How can a nanobody hold a surface that mixes positively charged arginines with nonpolar side chains and exposed loop backbone? That is the problem posed by this site on the ribonuclease P protein component from Actinomycetota. None of these binders has been made or tested, so all structures and outcomes are predictions.

Target sequence: MLPARHRLRAAKDFTTTTRAGARRSRGCVVVSGYLPAGATGPARVGLAIGKPVGNSVKRHAVSRRIRGVMASLVTDLPDGSLWVVRGLPGAAESATLAEDLRSAVAAVRGAL

Starting nanobody: EVQLVESGGGLVQAGGSLRLSCVASGITVELNALAWYRQPPGNERDWVATIGENFRHYADSVKGRFTVSRDNAKNTLYLQMNSLEPEDTATYYCWDDDNKIWGQGTLVTVSS

Folding the sequences together gives this model.
Amino acid sequence: MLPARHRLRAAKDFTTTTRAGARRSRGCVVVSGYLPAGATGPARVGLAIGKPVGNSVKRHAVSRRIRGVMASLVTDLPDGSLWVVRGLPGAAESATLAEDLRSAVAAVRGAL
Amino acid sequence: EVQLVESGGGLVQAGGSLRLSCVASGITVELNALAWYRQPPGNERDWVATIGENFRHYADSVKGRFTVSRDNAKNTLYLQMNSLEPEDTATYYCWDDDNKIWGQGTLVTVSS
Repeated sequence: MLPARHRLRAAKDFTTTTRAGARRSRGCVVVSGYLPAGATGPARVGLAIGKPVGNSVKRHAVSRRIRGVMASLVTDLPDGSLWVVRGLPGAAESATLAEDLRSAVAAVRGAL
Repeated sequence: EVQLVESGGGLVQAGGSLRLSCVASGITVELNALAWYRQPPGNERDWVATIGENFRHYADSVKGRFTVSRDNAKNTLYLQMNSLEPEDTATYYCWDDDNKIWGQGTLVTVSS
């Protein structure tokens, strides 16, 4: 769904993105985005879907929904940019998760 | 240091109301994603409600009876609980999803 070249993997990159990046929230999602100076390559996306979201079934369902949306957006994000999508308590019960995510990504992109 | 301190718990009869408070120090709650959870005796901690910047979301079991709110001037999160039922008996905890910090809990007992 989200290709390996577009996946954020290193713990350091998650921390850098959430601490140094622009952050916007919409409903039960929070999106952080960061564009390091001189960075190249495809945009990369990581998910932060923890136990506050719910049990394993709920976390996997939320993760699949988020990855589906991000797969449709990622090639339009700036090269070299790093992104973290965090699910909040209640994300599994949100009917507007996809719309909220698209809106949050657009808002962060405008701040980069 | 970040601290969350809950208060307002106690004994109340079914049909009654209570307002719980969660006072934050070391953070500004205005922008944080905050939540209430509850842990019934002998059970796991369950999600109750989430408040974000422009968003409130409730578990189905409390919709229409509970209201989450915040007072930014007091760095305080509230849970107004109306039409209480014996099944609402639990220790109530606040959670800061930005800082990953739990409060100590406040006990609510609803008698029939």

Numbering is sequential along each chain, not by an antibody scheme. Each variant changes one binder residue in the running best and is compared with that design.

## Variant 1: F55K

Is F55K predicted to be affinity-enhancing, affinity-reducing or neutral?

Result: Affinity-reducing. In CDR2, F55 rests against target G27 and C28. Lysine keeps G27, hydrogen-bonds to target T96 and forms a salt bridge with target D100, while binder E53 pairs with target R26. These gains apparently cannot replace the ring's fit against C28.

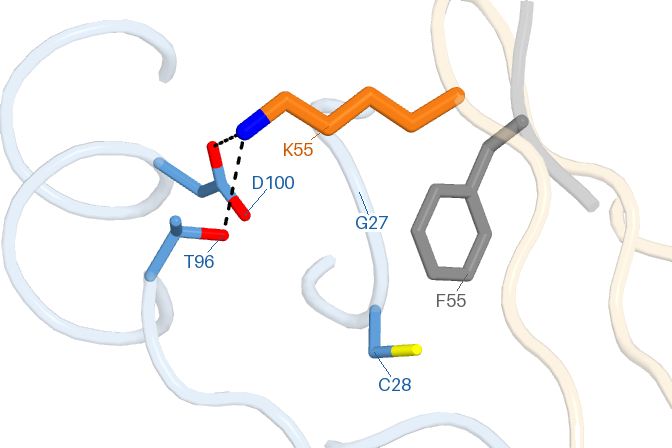
F55K near target G27, C28, T96 and D100, with the old side chain gray, the new one orange and target residues blue. Each close-up shows one of several predicted models, with close polar atoms joined by dashes; the text follows the consensus of the predictions, so the two can differ.

## Variant 2: D97Y

Would D97Y leave predicted binding unaffected?

Result: No, it drops sharply. In CDR3, D97 forms a salt bridge with target R86 and lies against L88 and P89. Tyrosine removes the charge and adds bulk, and the binder can no longer be placed reliably.

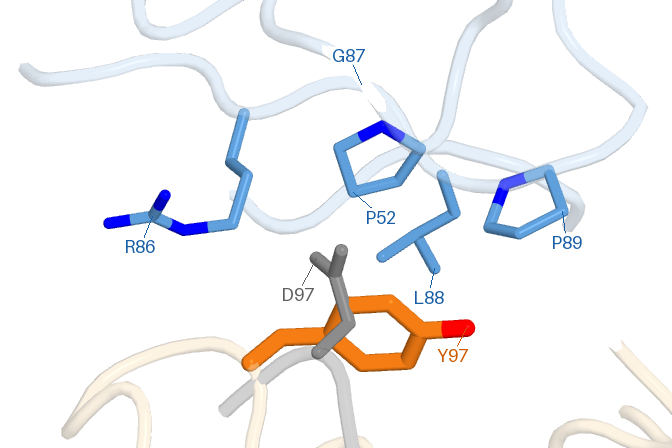
D97Y with target R86, L88 and P89.

## Variant 3: D98S

Does D98S improve predicted binding, or is it a liability?

Result: It is a major liability. The neighboring CDR3 aspartate, D98, bridges two target arginines, R23 and R86. Short, neutral serine only grazes R86, so losing both salt bridges probably explains the cost.

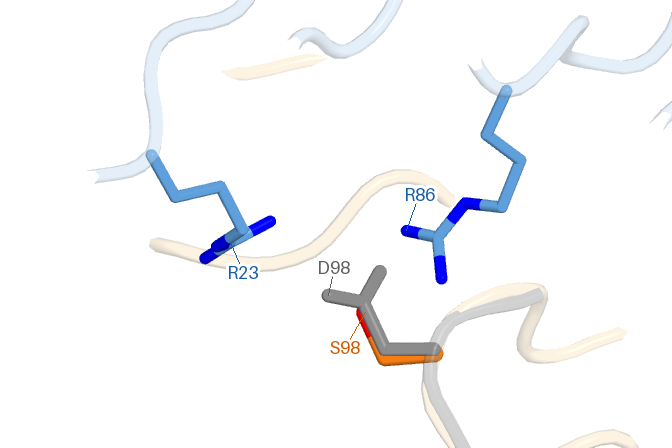
D98S with target R23 and R86.

## Variant 4: D97S

How should the predicted effect of D97S on affinity be classified?

Result: Strongly affinity-reducing. Serine is small and polar but offers target R86 no negative charge, and the modelled complex becomes uncertain. Bulk alone therefore seems not to explain the tyrosine result.

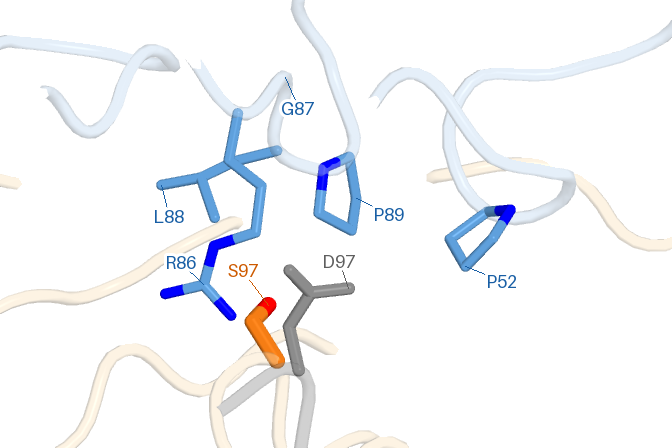
D97S with target R86, L88 and P89.

## Variant 5: E53D

Is it true that E53D leaves modelled binding unaffected?

Result: Yes, essentially. E53 in CDR2 only brushes target S25, and the shorter aspartate keeps the charge without any lasting contact. There seems little to lose here, and the starting design remains the running best.

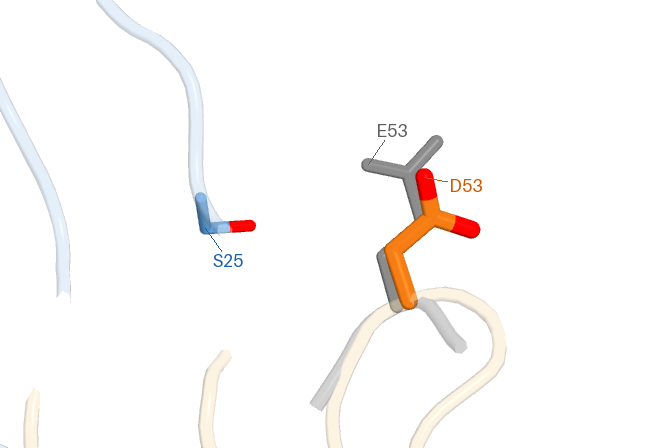
E53D with target S25.

## Variant 6: D97M

Is D97M expected to help binding or hurt it?

Result: It hurts badly. Methionine could in principle suit the nonpolar target L88 and P89, but it cannot replace the salt bridge to R86. No dependable binding arrangement emerges.

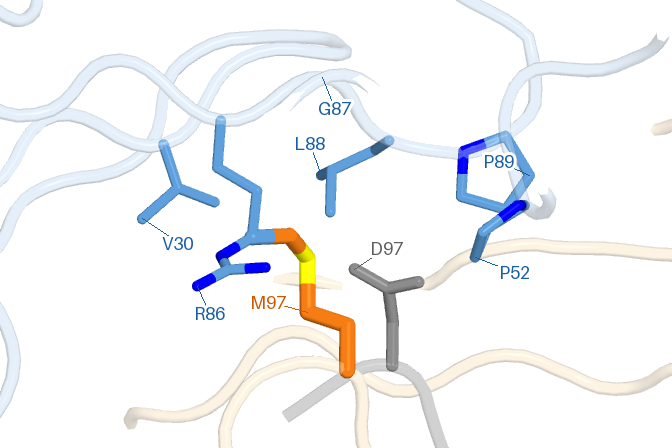
D97M with target V30, R86, L88 and P89.

## Variant 7: D97A

Does D97A enhance predicted affinity, reduce it or leave it level?

Result: It reduces it greatly. Alanine removes the carboxylate that meets target R86 while adding nothing that could clash. The binder's position is again unclear, which points to the missing acid.

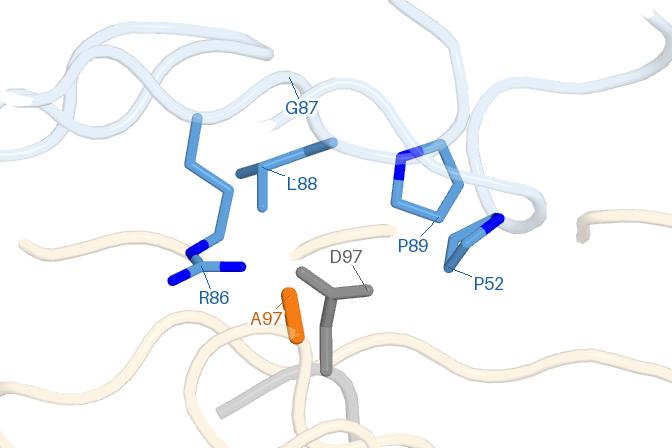
D97A with target R86, L88 and P89.

## Variant 8: N54D

Would predicted binding stay the same with N54D?

Result: No, it rises, and N54D joins the running best. Neither side chain at this CDR2 position holds a steady target contact, although binder H57 gains a hydrogen bond to the backbone of target E93. The contacts give no direct explanation; extra negative charge may attract the arginine-rich target from a distance.

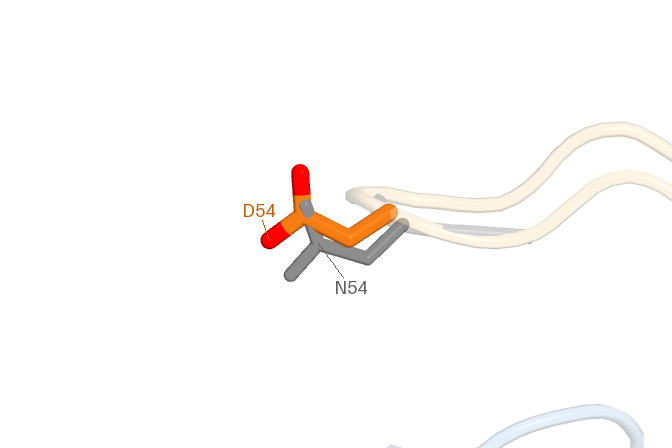
N54D, with no target residue close enough to draw.

## Variant 9: D97A

With D54 in place, is D97A a predicted improvement or a liability?

Result: A severe liability. Without the salt bridge to target R86, the complex again cannot be modelled with confidence. An extra acid in CDR2 apparently cannot stand in for this one.

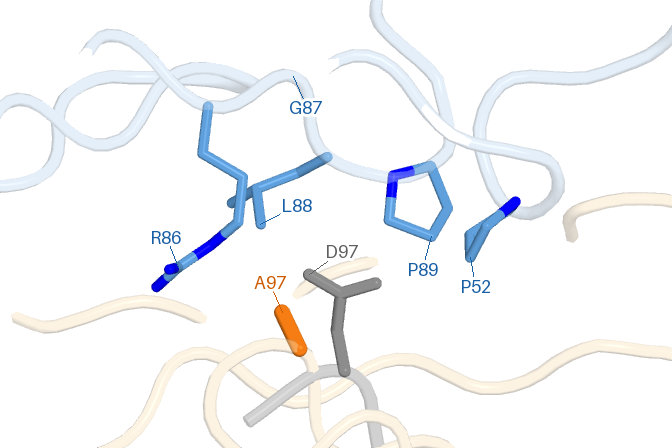
D97A in the N54D design, with target R86, L88 and P89.

## Variant 10: D97N

Is D97N computed to be affinity-enhancing, affinity-reducing or neutral?

Result: Strongly affinity-reducing, with the binding geometry left in doubt. Asparagine nearly matches aspartate in shape and can still hydrogen-bond, but it is neutral. That suggests the charge itself is what matters opposite target R86.

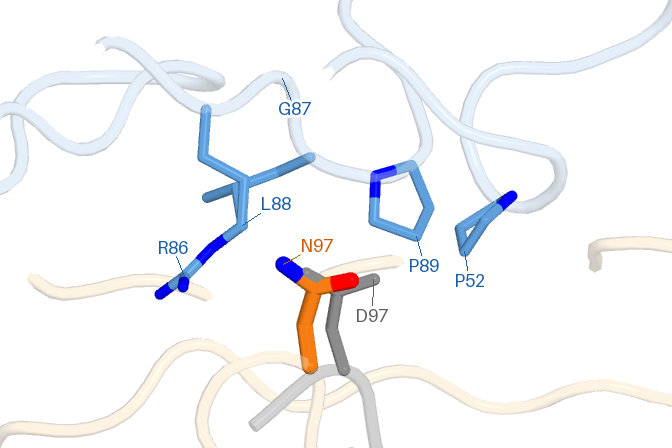
D97N with target R86, L88 and P89.

## Variant 11: D98E

Is predicted binding unaffected by D98E?

Result: No, it drops. Glutamate retains both salt bridges, to target R23 and R86, so the contacts do not explain the loss. Its longer, more flexible chain may fit between the arginines less well.

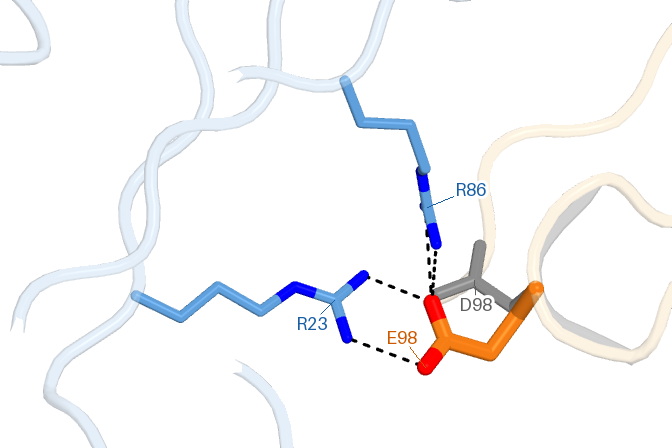
D98E with target R23 and R86.

## Variant 12: A35S

Does A35S improve modelled binding, or weaken it?

Result: It weakens it greatly. The methyl group of A35, in CDR1, sits against target P89. With serine, no trustworthy placement is found, perhaps because a hydroxyl is costly to bury against a nonpolar proline ring.

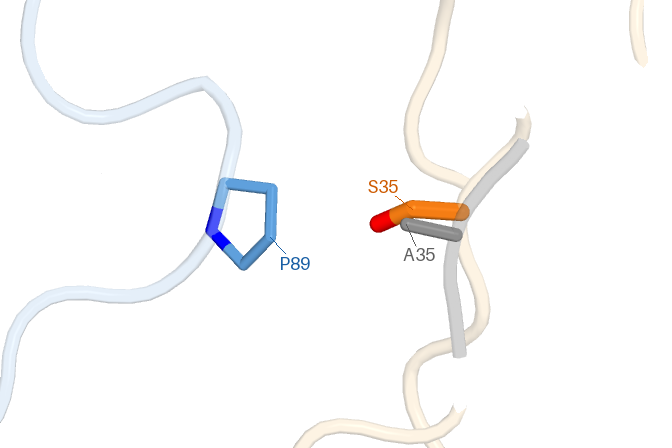
A35S with target P89.

## Variant 13: F55L

How does F55L classify in its predicted effect on affinity?

Result: Strongly affinity-reducing. Leucine keeps target G27 but loses C28. Binder E53 settles against target S25, while binder H57 loses its hydrogen bonds to the backbone of target G90 and E93. Since lysine also loses C28, the flat ring seems to supply a fit that neither replacement offers.

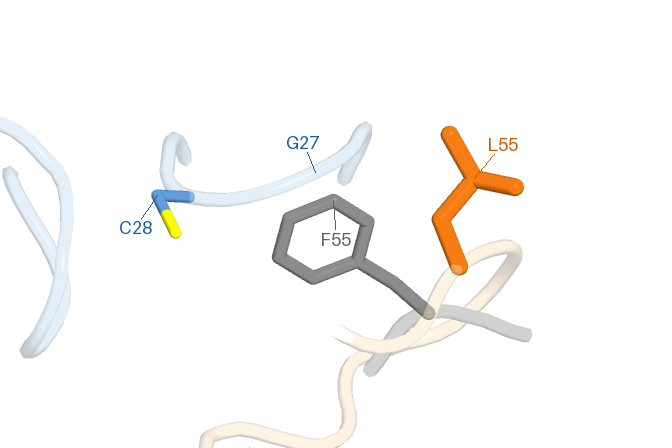
F55L with target G27 and C28.

## Variant 14: D97W

Is it true that D97W makes no difference to predicted binding?

Result: No, it falls steeply. Tryptophan puts a large, neutral ring where aspartate pairs with target R86, and the docking becomes unreliable. The lost charge is the likely cause, possibly compounded by crowding.

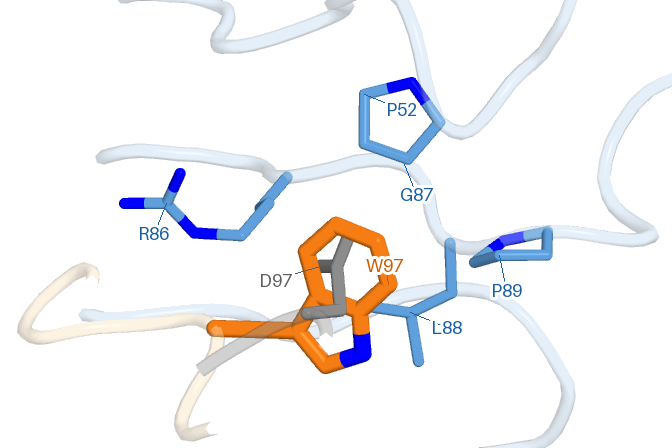
D97W with target R86, L88 and P89.

## Variant 15: G52Y

Is G52Y expected to improve binding, or is it a liability?

Result: It improves binding and is carried forward. Binder G52, in CDR2, has no persistent contact, whereas tyrosine hydrogen-bonds to target R23 and lies against S25, V30 and L88. Binder E53 gains a hydrogen bond to target S25, while H57 loses its bond to target E93 and D97 loses touch with target L88. Filling unused space plausibly outweighs those losses.

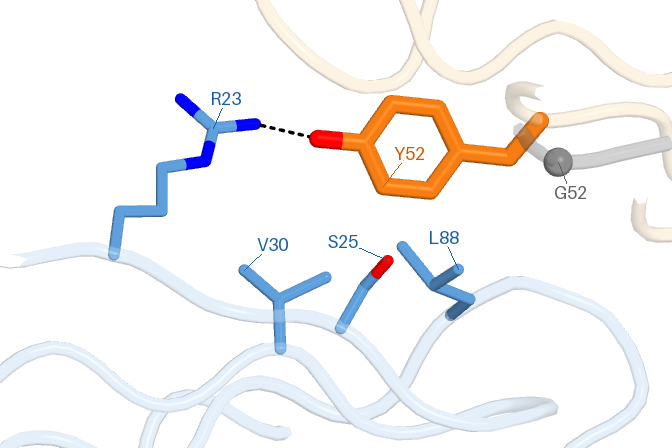
G52Y with target R23, S25, V30 and L88.

## Variant 16: Y52L

Is Y52L predicted to raise affinity, lower it or be neutral?

Result: It raises affinity, and leucine replaces tyrosine in the running best. Yet it only lightly touches target S25, V30 and L88, and the hydrogen bonds from binder Y52 to target R23 and from binder E53 to target S25 disappear. The contacts do not account for the gain; a smaller nonpolar group may occupy the space with less strain.

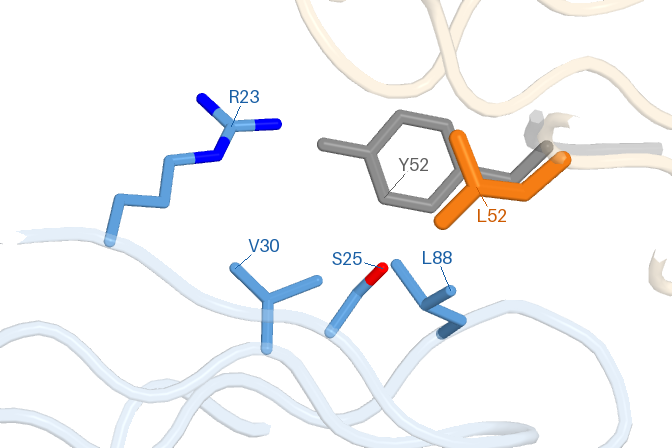
Y52L with target R23, S25, V30 and L88.

## Variant 17: D97G

Would D97G leave computed binding unchanged?

Result: No, it drops heavily. In the running best, D97 holds target R86 through both a salt bridge and a backbone hydrogen bond, and touches P89. Glycine removes the side chain and may loosen CDR3, and the binding mode is left unresolved.

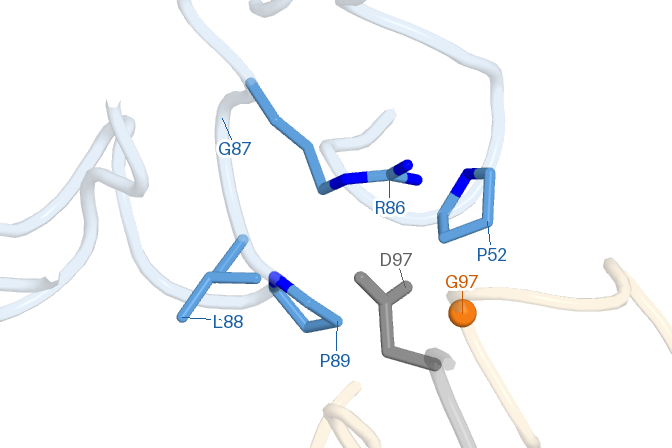
D97G with target R86, L88 and P89.

## Variant 18: H57N

Does H57N benefit predicted binding, or is it a liability?

Result: It is a large liability. H57 in CDR2 fits against target C28, G90 and E93 and hydrogen-bonds to the G90 backbone. Asparagine loses that bond and only skims C28 and G90, probably because it lacks the ring's reach and surface.

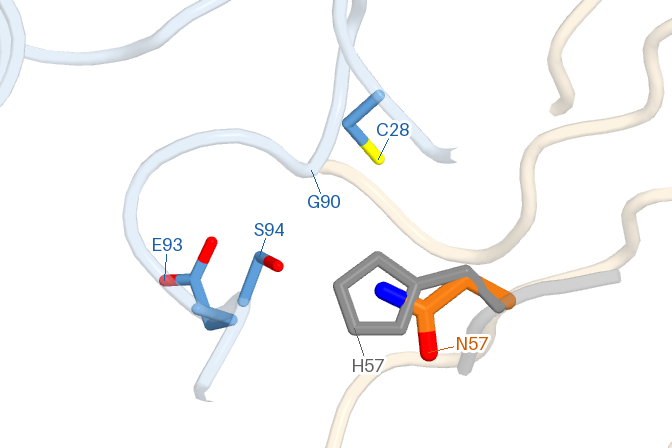
H57N with target C28, G90, E93 and S94.

## What does this target want from a binder?

The best design overall is G52L/N54D, predicted to bind far better than the starting nanobody.

Final sequence: EVQLVESGGGLVQAGGSLRLSCVASGITVELNALAWYRQPPGNERDWVATILEDFRHYADSVKGRFTVSRDNAKNTLYLQMNSLEPEDTATYYCWDDDNKIWGQGTLVTVSS

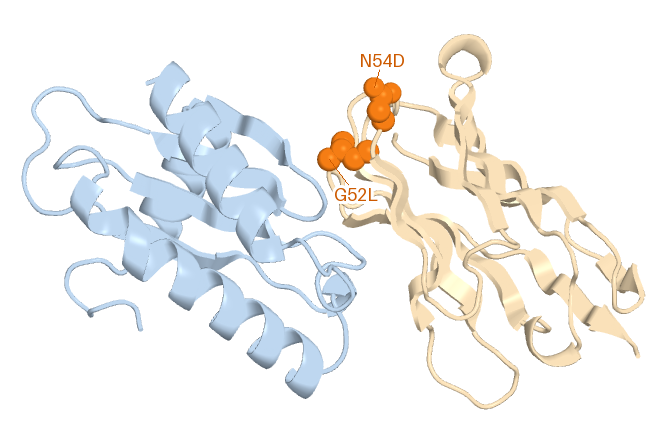
The final complex, with the target pale blue, the binder pale orange and the changed side chains as orange spheres.

The predictions favor aspartates at binder positions 97 and 98, facing target R86 and, for D98, R23. Every neutral replacement tried at either position is very costly, and even glutamate at 98 falls short.

They also favor keeping binder A35 small and nonpolar against target P89, the F55 ring against target G27 and C28, and the H57 ring at the target's G90 backbone. Binder A33, Y37, W47, T50 and W95 complete the modelled interface with target P52 and the L88 to E93 loop, though their importance is untested.

The predicted gains lie at the CDR2 margin: leucine ahead of tyrosine and glycine at binder position 52, and aspartate at 54, with either acid acceptable at 53. The predictions argue against neutralizing the CDR3 aspartates, putting a hydroxyl against target P89, or trading the rings at 55 and 57 for non-aromatic side chains, even when new polar contacts appear.